Target, the bacterial regulatory protein RecX: MGIRIMEERKIRLLDAEGLWTYALKVLAGRAYSAGELREKLRRRAERAGDVEDILARLKEHRYLDDRRFAEGFAASRLSNEKHGRTRVLQDLRQHRIAPSLAERTVKEAYRAVDEETLIEDWIRRKYRLATREGLFAEDKDMAGAYRRLLRAGFRTGEIVKVLKRFAKNPDLLDSFEPPQEE

Starting design, a 72-residue minibinder: NKRERKKEKLSEELEEIGKKIQYKNDEIFEARKEIPKSSNKELKEELKKFQKELRELRKEFLKVYKKYKKLQ

Computed backbone of the complex, before any changes:
Amino acid sequence: MGIRIMEERKIRLLDAEGLWTYALKVLAGRAYSAGELREKLRRRAERAGDVEDILARLKEHRYLDDRRFAEGFAASRLSNEKHGRTRVLQDLRQHRIAPSLAERTVKEAYRAVDEETLIEDWIRRKYRLATREGLFAEDKDMAGAYRRLLRAGFRTGEIVKVLKRFAKNPDLLDSFEPPQEE
Amino acid sequence: NKRERKKEKLSEELEEIGKKIQYKNDEIFEARKEIPKSSNKELKEELKKFQKELRELRKEFLKVYKKYKKLQ
């Protein structure tokens, strides 16, 4: 086995001009945090120094603003997905938002939110009004809804409270143990 | 040369469209802040218009970017 030439898939690295235009293309698709965009640019940059220069230029021109990103993200998740506080906080951290900023953002976005009402809205959104009759008719249906509400970021006590109002047999909820946190 | 001049023109066009996208995002952000406060039906319709305009700007950007990428 002499010298072999393996054709590898090559990722074209970009000089500063190309990296700038690539950054604009990425941002045209959706908003990014500075940390997210940094990682994306690092994978394409010919020179590591160009990444920080481009991030600085983007911030100067107001293409990047982590506070604004976090506010918009939390508002969208609350309004469109009816997600609970815990889910939104976790998602913001996955988007590389600084922990203190994520905490403040979620606290402010959810300040006037009644969690029981939000859970009811989530249930109505996911299970549709036309299927309200017979909702949670079986134990497995209620256990499944409970787990989905946990993943949506709601607190155990509030979930149980709301599910009892939708249950055919609310006594079944008294036997549920909370799942372990992941 | 001709290829470099074309690439530069496309880059300038992308920057102009990018500025329009950023401005439209600003308008959407501000509109969303005001909707919960006022229950303003007219503002909700304006938000939908801005979102449609944003989608069109994104499509335009990607079209030009494909041309730019071929010269890159």

The site is largely helical, comprising the target's Glu17 to Ala31, Arg57 to Tyr63, and Arg68 to Asn80. The binder faces it with two helices. All structures and binding effects are computed, not measured. Each step makes substitutions in the current lead, initially the starting design, and only an improved variant replaces it.

Step 1 is Q22R, in the binder's first helix, where Gln22 hydrogen-bonds to the target backbone at His61 and Arg62 and rests against Tyr63. Against the starting design, the predicted advantage goes to the variant, which becomes the current lead. Arg22 keeps the His61 bond and lies along the target's Arg62 and Tyr63, while binder Lys19 gains a backbone hydrogen bond with Tyr63. The added contact may outweigh the like charge of Arg62.

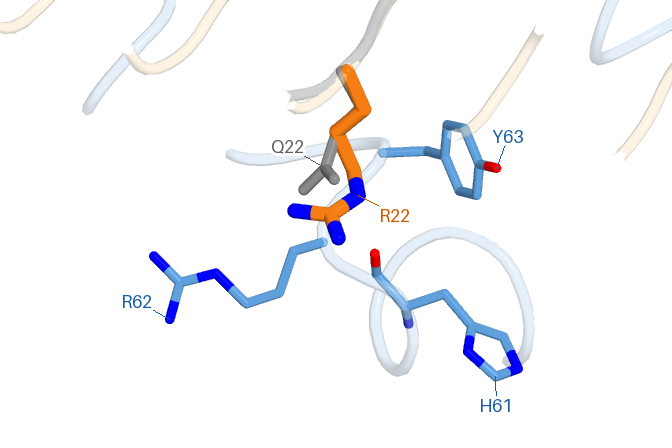
Q22R beside target His61, Arg62 and Tyr63, with the old side chain gray, the new one orange and target residues blue. Each close-up shows one of several predicted models, with close polar atoms joined by dashes; some don't hold up in repeat predictions, and the text doesn't count them.

Step 2 is R58F/Y68T, in the second helix. Arg58 hydrogen-bonds to the target backbone at Ala28 and Gly29, and Tyr68 contacts target Thr21. The change seems to hurt predicted binding severely. The binder shifts pose, with Phe58 against the target's Leu27, Ala28 and Tyr63 and Thr68 making no lasting contact. Either lost anchor could be responsible.

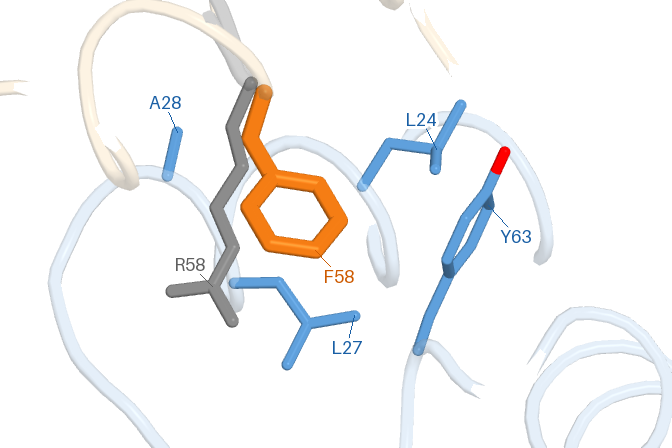
R58F near target Leu24, Leu27, Ala28 and Tyr63, with the old binder superposed on the new pose.

Step 3 is L14V/F61D. Leu14 grazes the target's Thr21 and Leu24, while Phe61 packs against its Leu24, Lys25 and Ala28. Carrying both substitutions, the binder is predicted to interact far more weakly than the current lead. No reliable pose emerges. A carboxylate on this largely nonpolar patch is the likelier cause, although L14V may contribute.

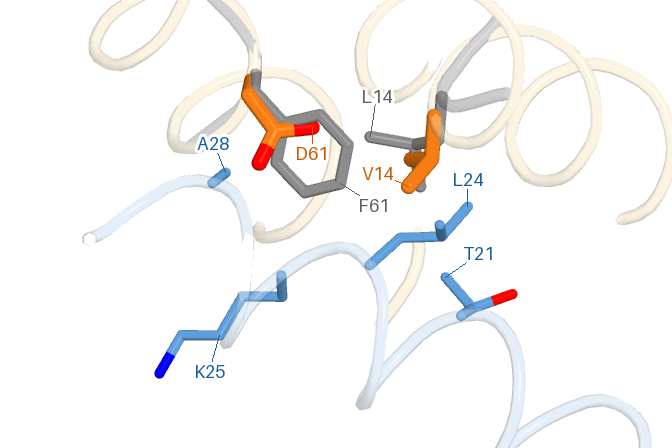
L14V/F61D near target Thr21, Leu24, Lys25 and Ala28, with the variant superposed on the earlier pose.

Step 4, R58Y/Q72D, replaces the arginine bonded to the target backbone and the terminal glutamine, which brushes target Arg12, Leu14 and Gly18. Predicted affinity is heavily compromised. The binder cannot be placed with confidence. As in step 2, a ring may suit position 58 poorly, but neither step isolates that effect.

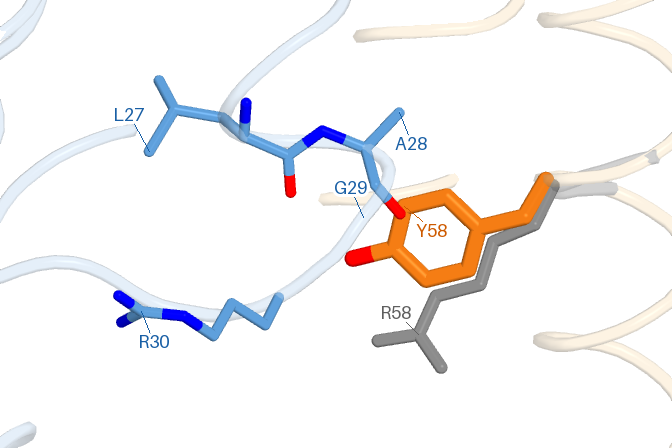
R58Y near target Leu27 to Arg30, with the variant superposed on the earlier pose.

Step 5, F61M/Q72R, alters the ring on the target's Leu24 patch and the loosely engaged terminus. The resulting sequence binds with about unchanged tightness in the model. Met61 covers the same target residues, suggesting that a flexible hydrophobe can stand in for phenylalanine. Arg72 meets target Leu14 but approaches the like charge of target Arg44.

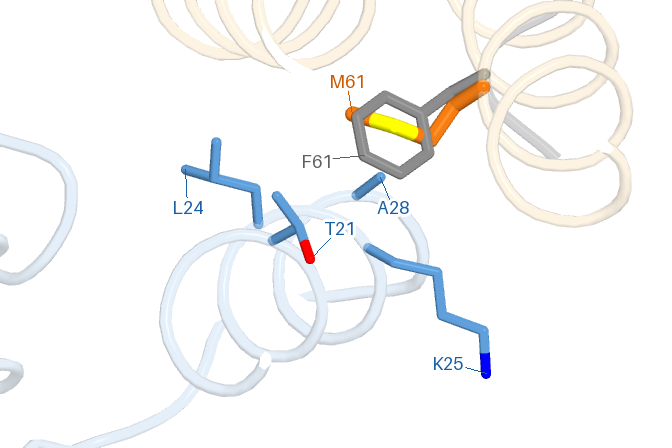
F61M against target Thr21, Leu24, Lys25 and Ala28.

Step 6 changes the binder by R58Q, again replacing the side chain bonded to target Ala28 and Gly29. No net effect on binding is predicted. Gln58 retains the Ala28 backbone bond, so a neutral hydrogen-bond donor appears sufficient here.

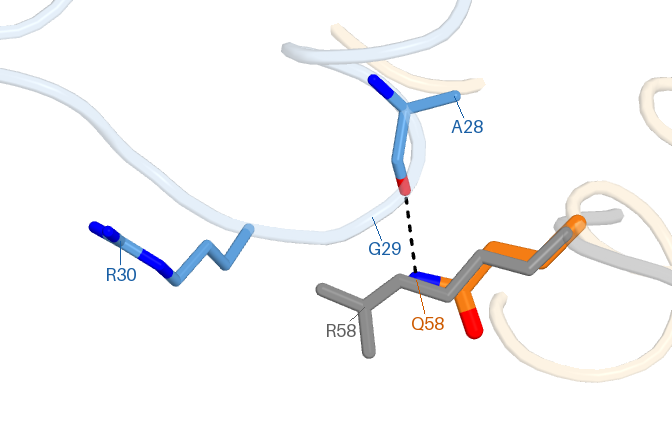
R58Q beside target Ala28, Gly29 and Arg30.

Step 7, F61Y, adds a hydroxyl to the ring lying on target Leu24, Lys25 and Ala28. The computed comparison favors the current lead by a wide margin. Tyr61 keeps that packing and adds hydrogen bonds to the target backbone at Thr21 and Lys25, although binder Lys19 loses its bond with target Tyr63. The contacts do not readily explain so large a loss; burying a polar group may be costly.

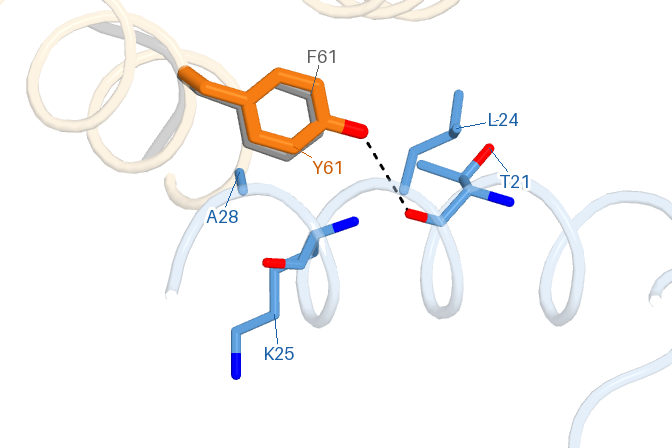
F61Y against target Thr21, Leu24, Lys25 and Ala28.

Step 8 is G18A/D26G, in the first helix. Gly18 scarcely reaches target Tyr63, and Asp26 forms a salt bridge with target Arg68. The pair seems to do little to predicted binding. Ala18 packs against the target's Leu24 and Tyr63, Gly26 gives up the bridge, and binder Lys33 pairs with target Glu71. Gains and losses may cancel.

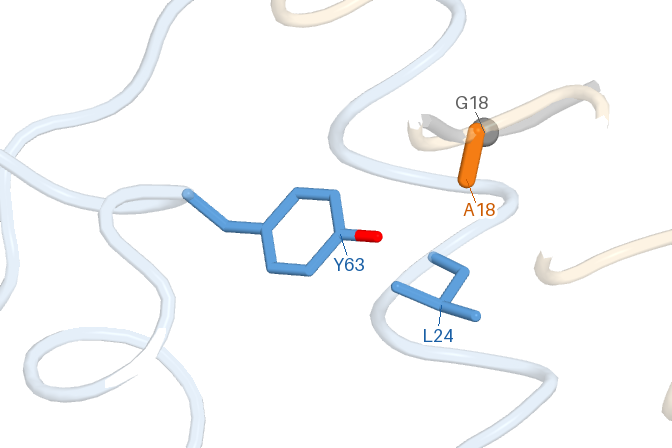
G18A beside target Leu24 and Tyr63.

Step 9 is R22Q/K33L. Arg22 engages the target's His61 to Tyr63 loop, and Lys33 lightly touches target Glu71. With these substitutions, the modelled interaction is weaker than that of the current lead. Gln22 bonds to the loop backbone but leaves Tyr63, and Leu33 finds no stable partner. Reversing step 1 could account for the decline.

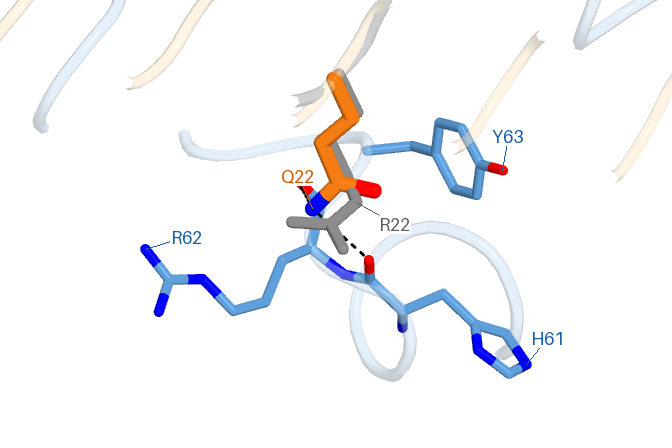
R22Q beside target His61, Arg62 and Tyr63.

Step 10, R22K, puts another basic residue in place of the arginine on that loop. Expected affinity is essentially unaltered. Lys22 packs along target Arg62 and Tyr63 without the His61 bond, suggesting that a long, positively charged side chain matters more than that bond.

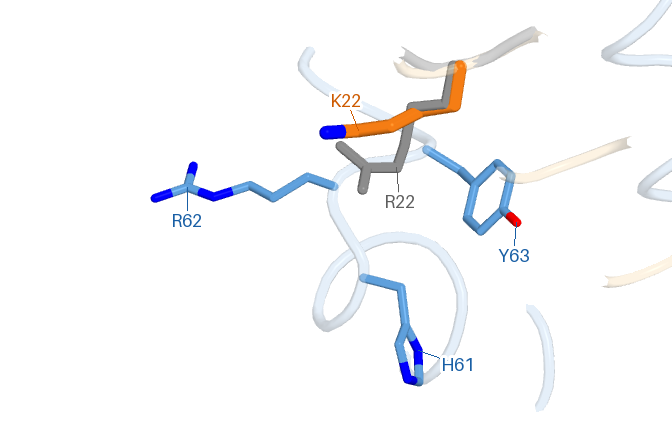
R22K beside target His61, Arg62 and Tyr63.

Step 11, D26W/Y68T, replaces the aspartate paired with target Arg68 and the tyrosine on target Thr21. This sequence is predicted to bind much more loosely. The model finds no dependable pose. Y68T also features in step 2, which casts suspicion on it, but the bulk of Trp26 could equally be at fault.

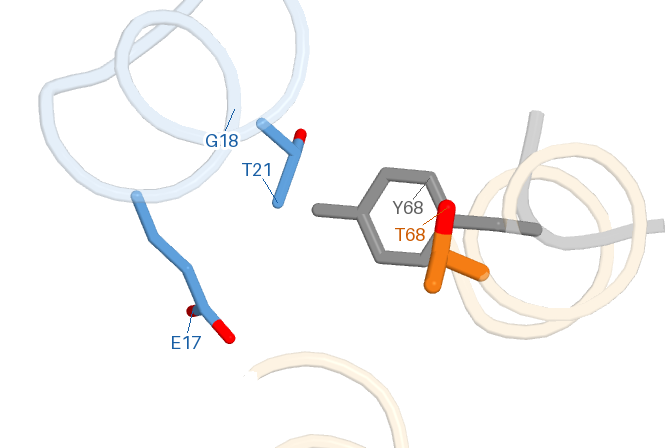
Y68T near target Glu17, Gly18 and Thr21.

Step 12 changes the binder by R22D, reversing the charge beside target His61, Arg62 and Tyr63. A large impairment of predicted binding follows. Asp22 keeps contact with Tyr63 and forms a salt bridge with target Arg68, but loses the His61 bond and Arg62 packing. Reach along the loop apparently counts for more than complementing nearby arginines.

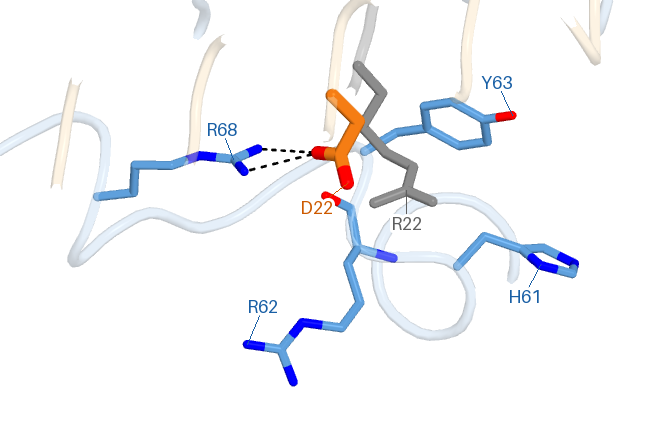
R22D among target His61, Arg62, Tyr63 and Arg68.

Step 13 is N25R/F29T, in the first helix. Asn25 shares a backbone hydrogen bond with target Arg68, and Phe29 lies on target Arg68 and Glu71. The predicted advantage lies with the variant, which becomes the current lead. Arg25 bonds to the target backbone at Leu27 and Ala28 and packs on Arg30 and Ala31, while Thr29 sits against target Glu71 and Gly72. Arginine plausibly caps the exposed carbonyls at the end of the target helix, though the two contributions cannot be separated.

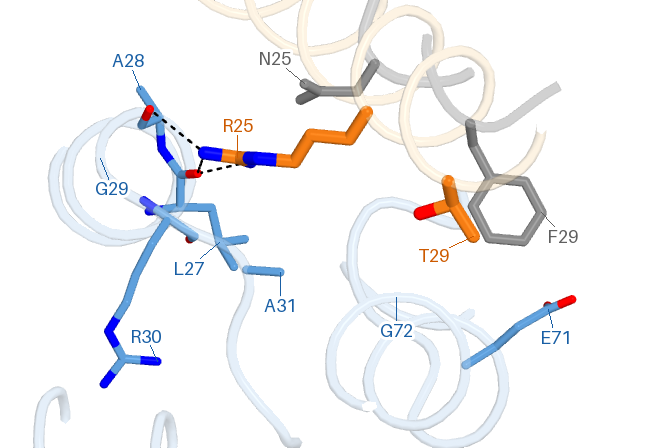
N25R/F29T with target Leu27 to Ala31, Glu71 and Gly72.

Step 14, D26E/F61M, alters the partner of target Arg68 and the ring on the Leu24 patch. It seems to make little difference to computed binding. Glu26 preserves the salt bridge and Met61 the packing, consistent with both positions accepting similar chemistry.

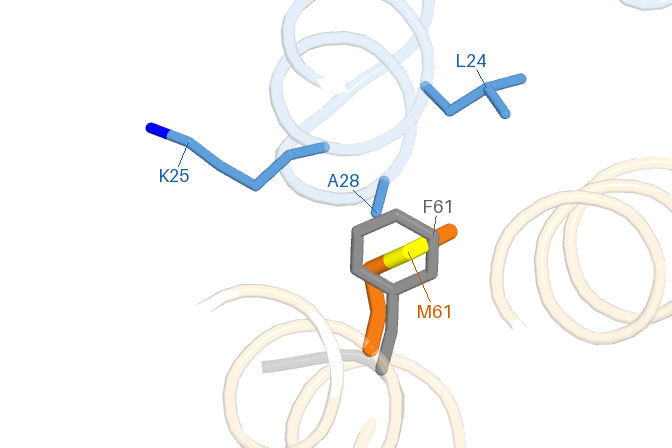
F61M against target Leu24, Lys25 and Ala28.

Step 15 is E15V. Glu15 packs on and hydrogen-bonds to target Trp20, and forms a salt bridge with target Arg57. Carrying valine, the binder roughly matches the current lead in predicted strength. Val15 keeps the Trp20 packing and a backbone bond with target Tyr63, so the polar side-chain contacts appear dispensable.

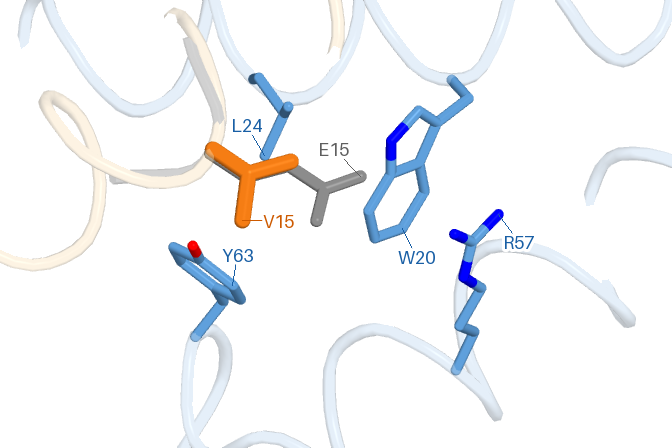
E15V among target Trp20, Leu24, Arg57 and Tyr63.

Step 16 is K19L/I21V, where Lys19 rests on target Tyr63 and Ile21 on target Ala28. Modelled affinity stays about level. Leu19 maintains the Tyr63 contact, which probably needs only an aliphatic chain, while the shorter Val21 just skims target Leu27 and Ala28.

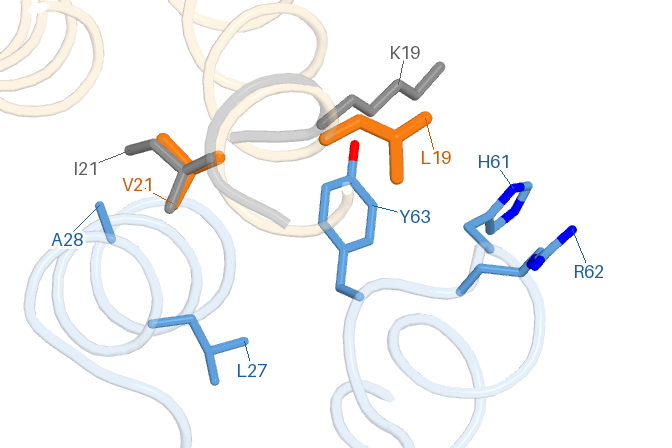
K19L/I21V near target Leu27, Ala28, His61, Arg62 and Tyr63.

Step 17, K33A, shortens a lysine at the fringe of target Glu71 and Ala75. The variant is expected to bind about as tightly as the current lead. Ala33 retains only a faint contact with Ala75, as befits a peripheral position.

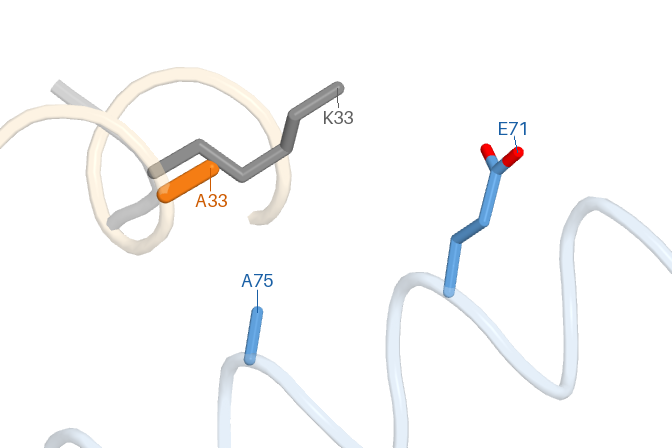
K33A near target Glu71 and Ala75.

Step 18 changes the binder by Y65F, removing the hydroxyl from a ring on target Thr21 and Lys25. No net effect on predicted binding follows. Phe65 makes the same contacts, so the ring appears to do the work.

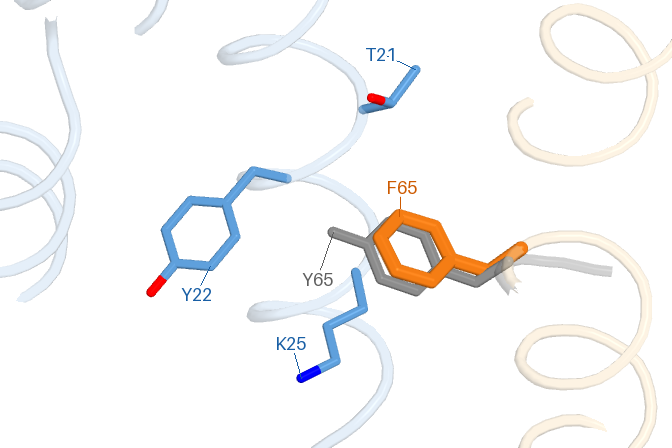
Y65F beside target Thr21, Tyr22 and Lys25.

The best design comes from step 13 and carries Q22R/N25R/F29T. Its interface is modelled with confidence, and it is predicted to bind better than the starting design.

Final sequence: NKRERKKEKLSEELEEIGKKIRYKRDEITEARKEIPKSSNKELKEELKKFQKELRELRKEFLKVYKKYKKLQ

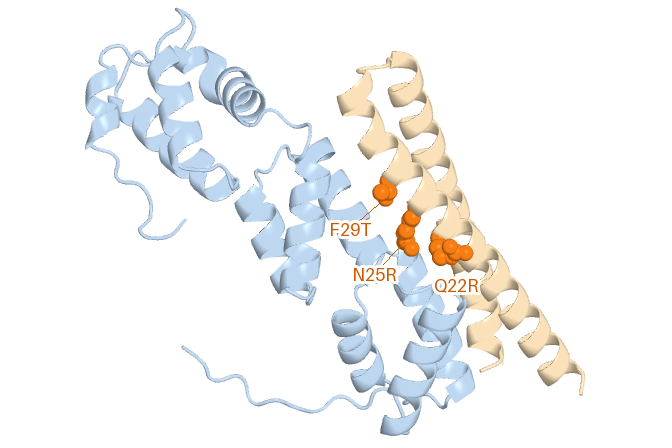
The final complex, with the target pale blue, the binder pale orange and side chains differing from the start as orange spheres.

The predictions favor a binder that combines nonpolar packing on the target's Thr21, Leu24, Lys25 and Ala28 with long side chains reaching the neighboring backbone. Binder position 61 takes phenylalanine or methionine, and position 65 tyrosine or phenylalanine. Position 22 prefers arginine or lysine along the target loop at Arg62, and position 58 accepts arginine or glutamine as a donor to target Ala28. Arginine at binder position 25 is favored together with threonine at 29. The salt bridges from binder positions 15 and 26 appear less critical, and position 33 tolerates alanine.

The clearest substitutions to avoid are tyrosine at binder position 61 and aspartate at 22, each predicted to be very damaging despite new polar contacts. Aspartate at 61, aromatic residues at 58, tryptophan at 26 and threonine at 68 also warrant caution, although each appears only in combination with another substitution.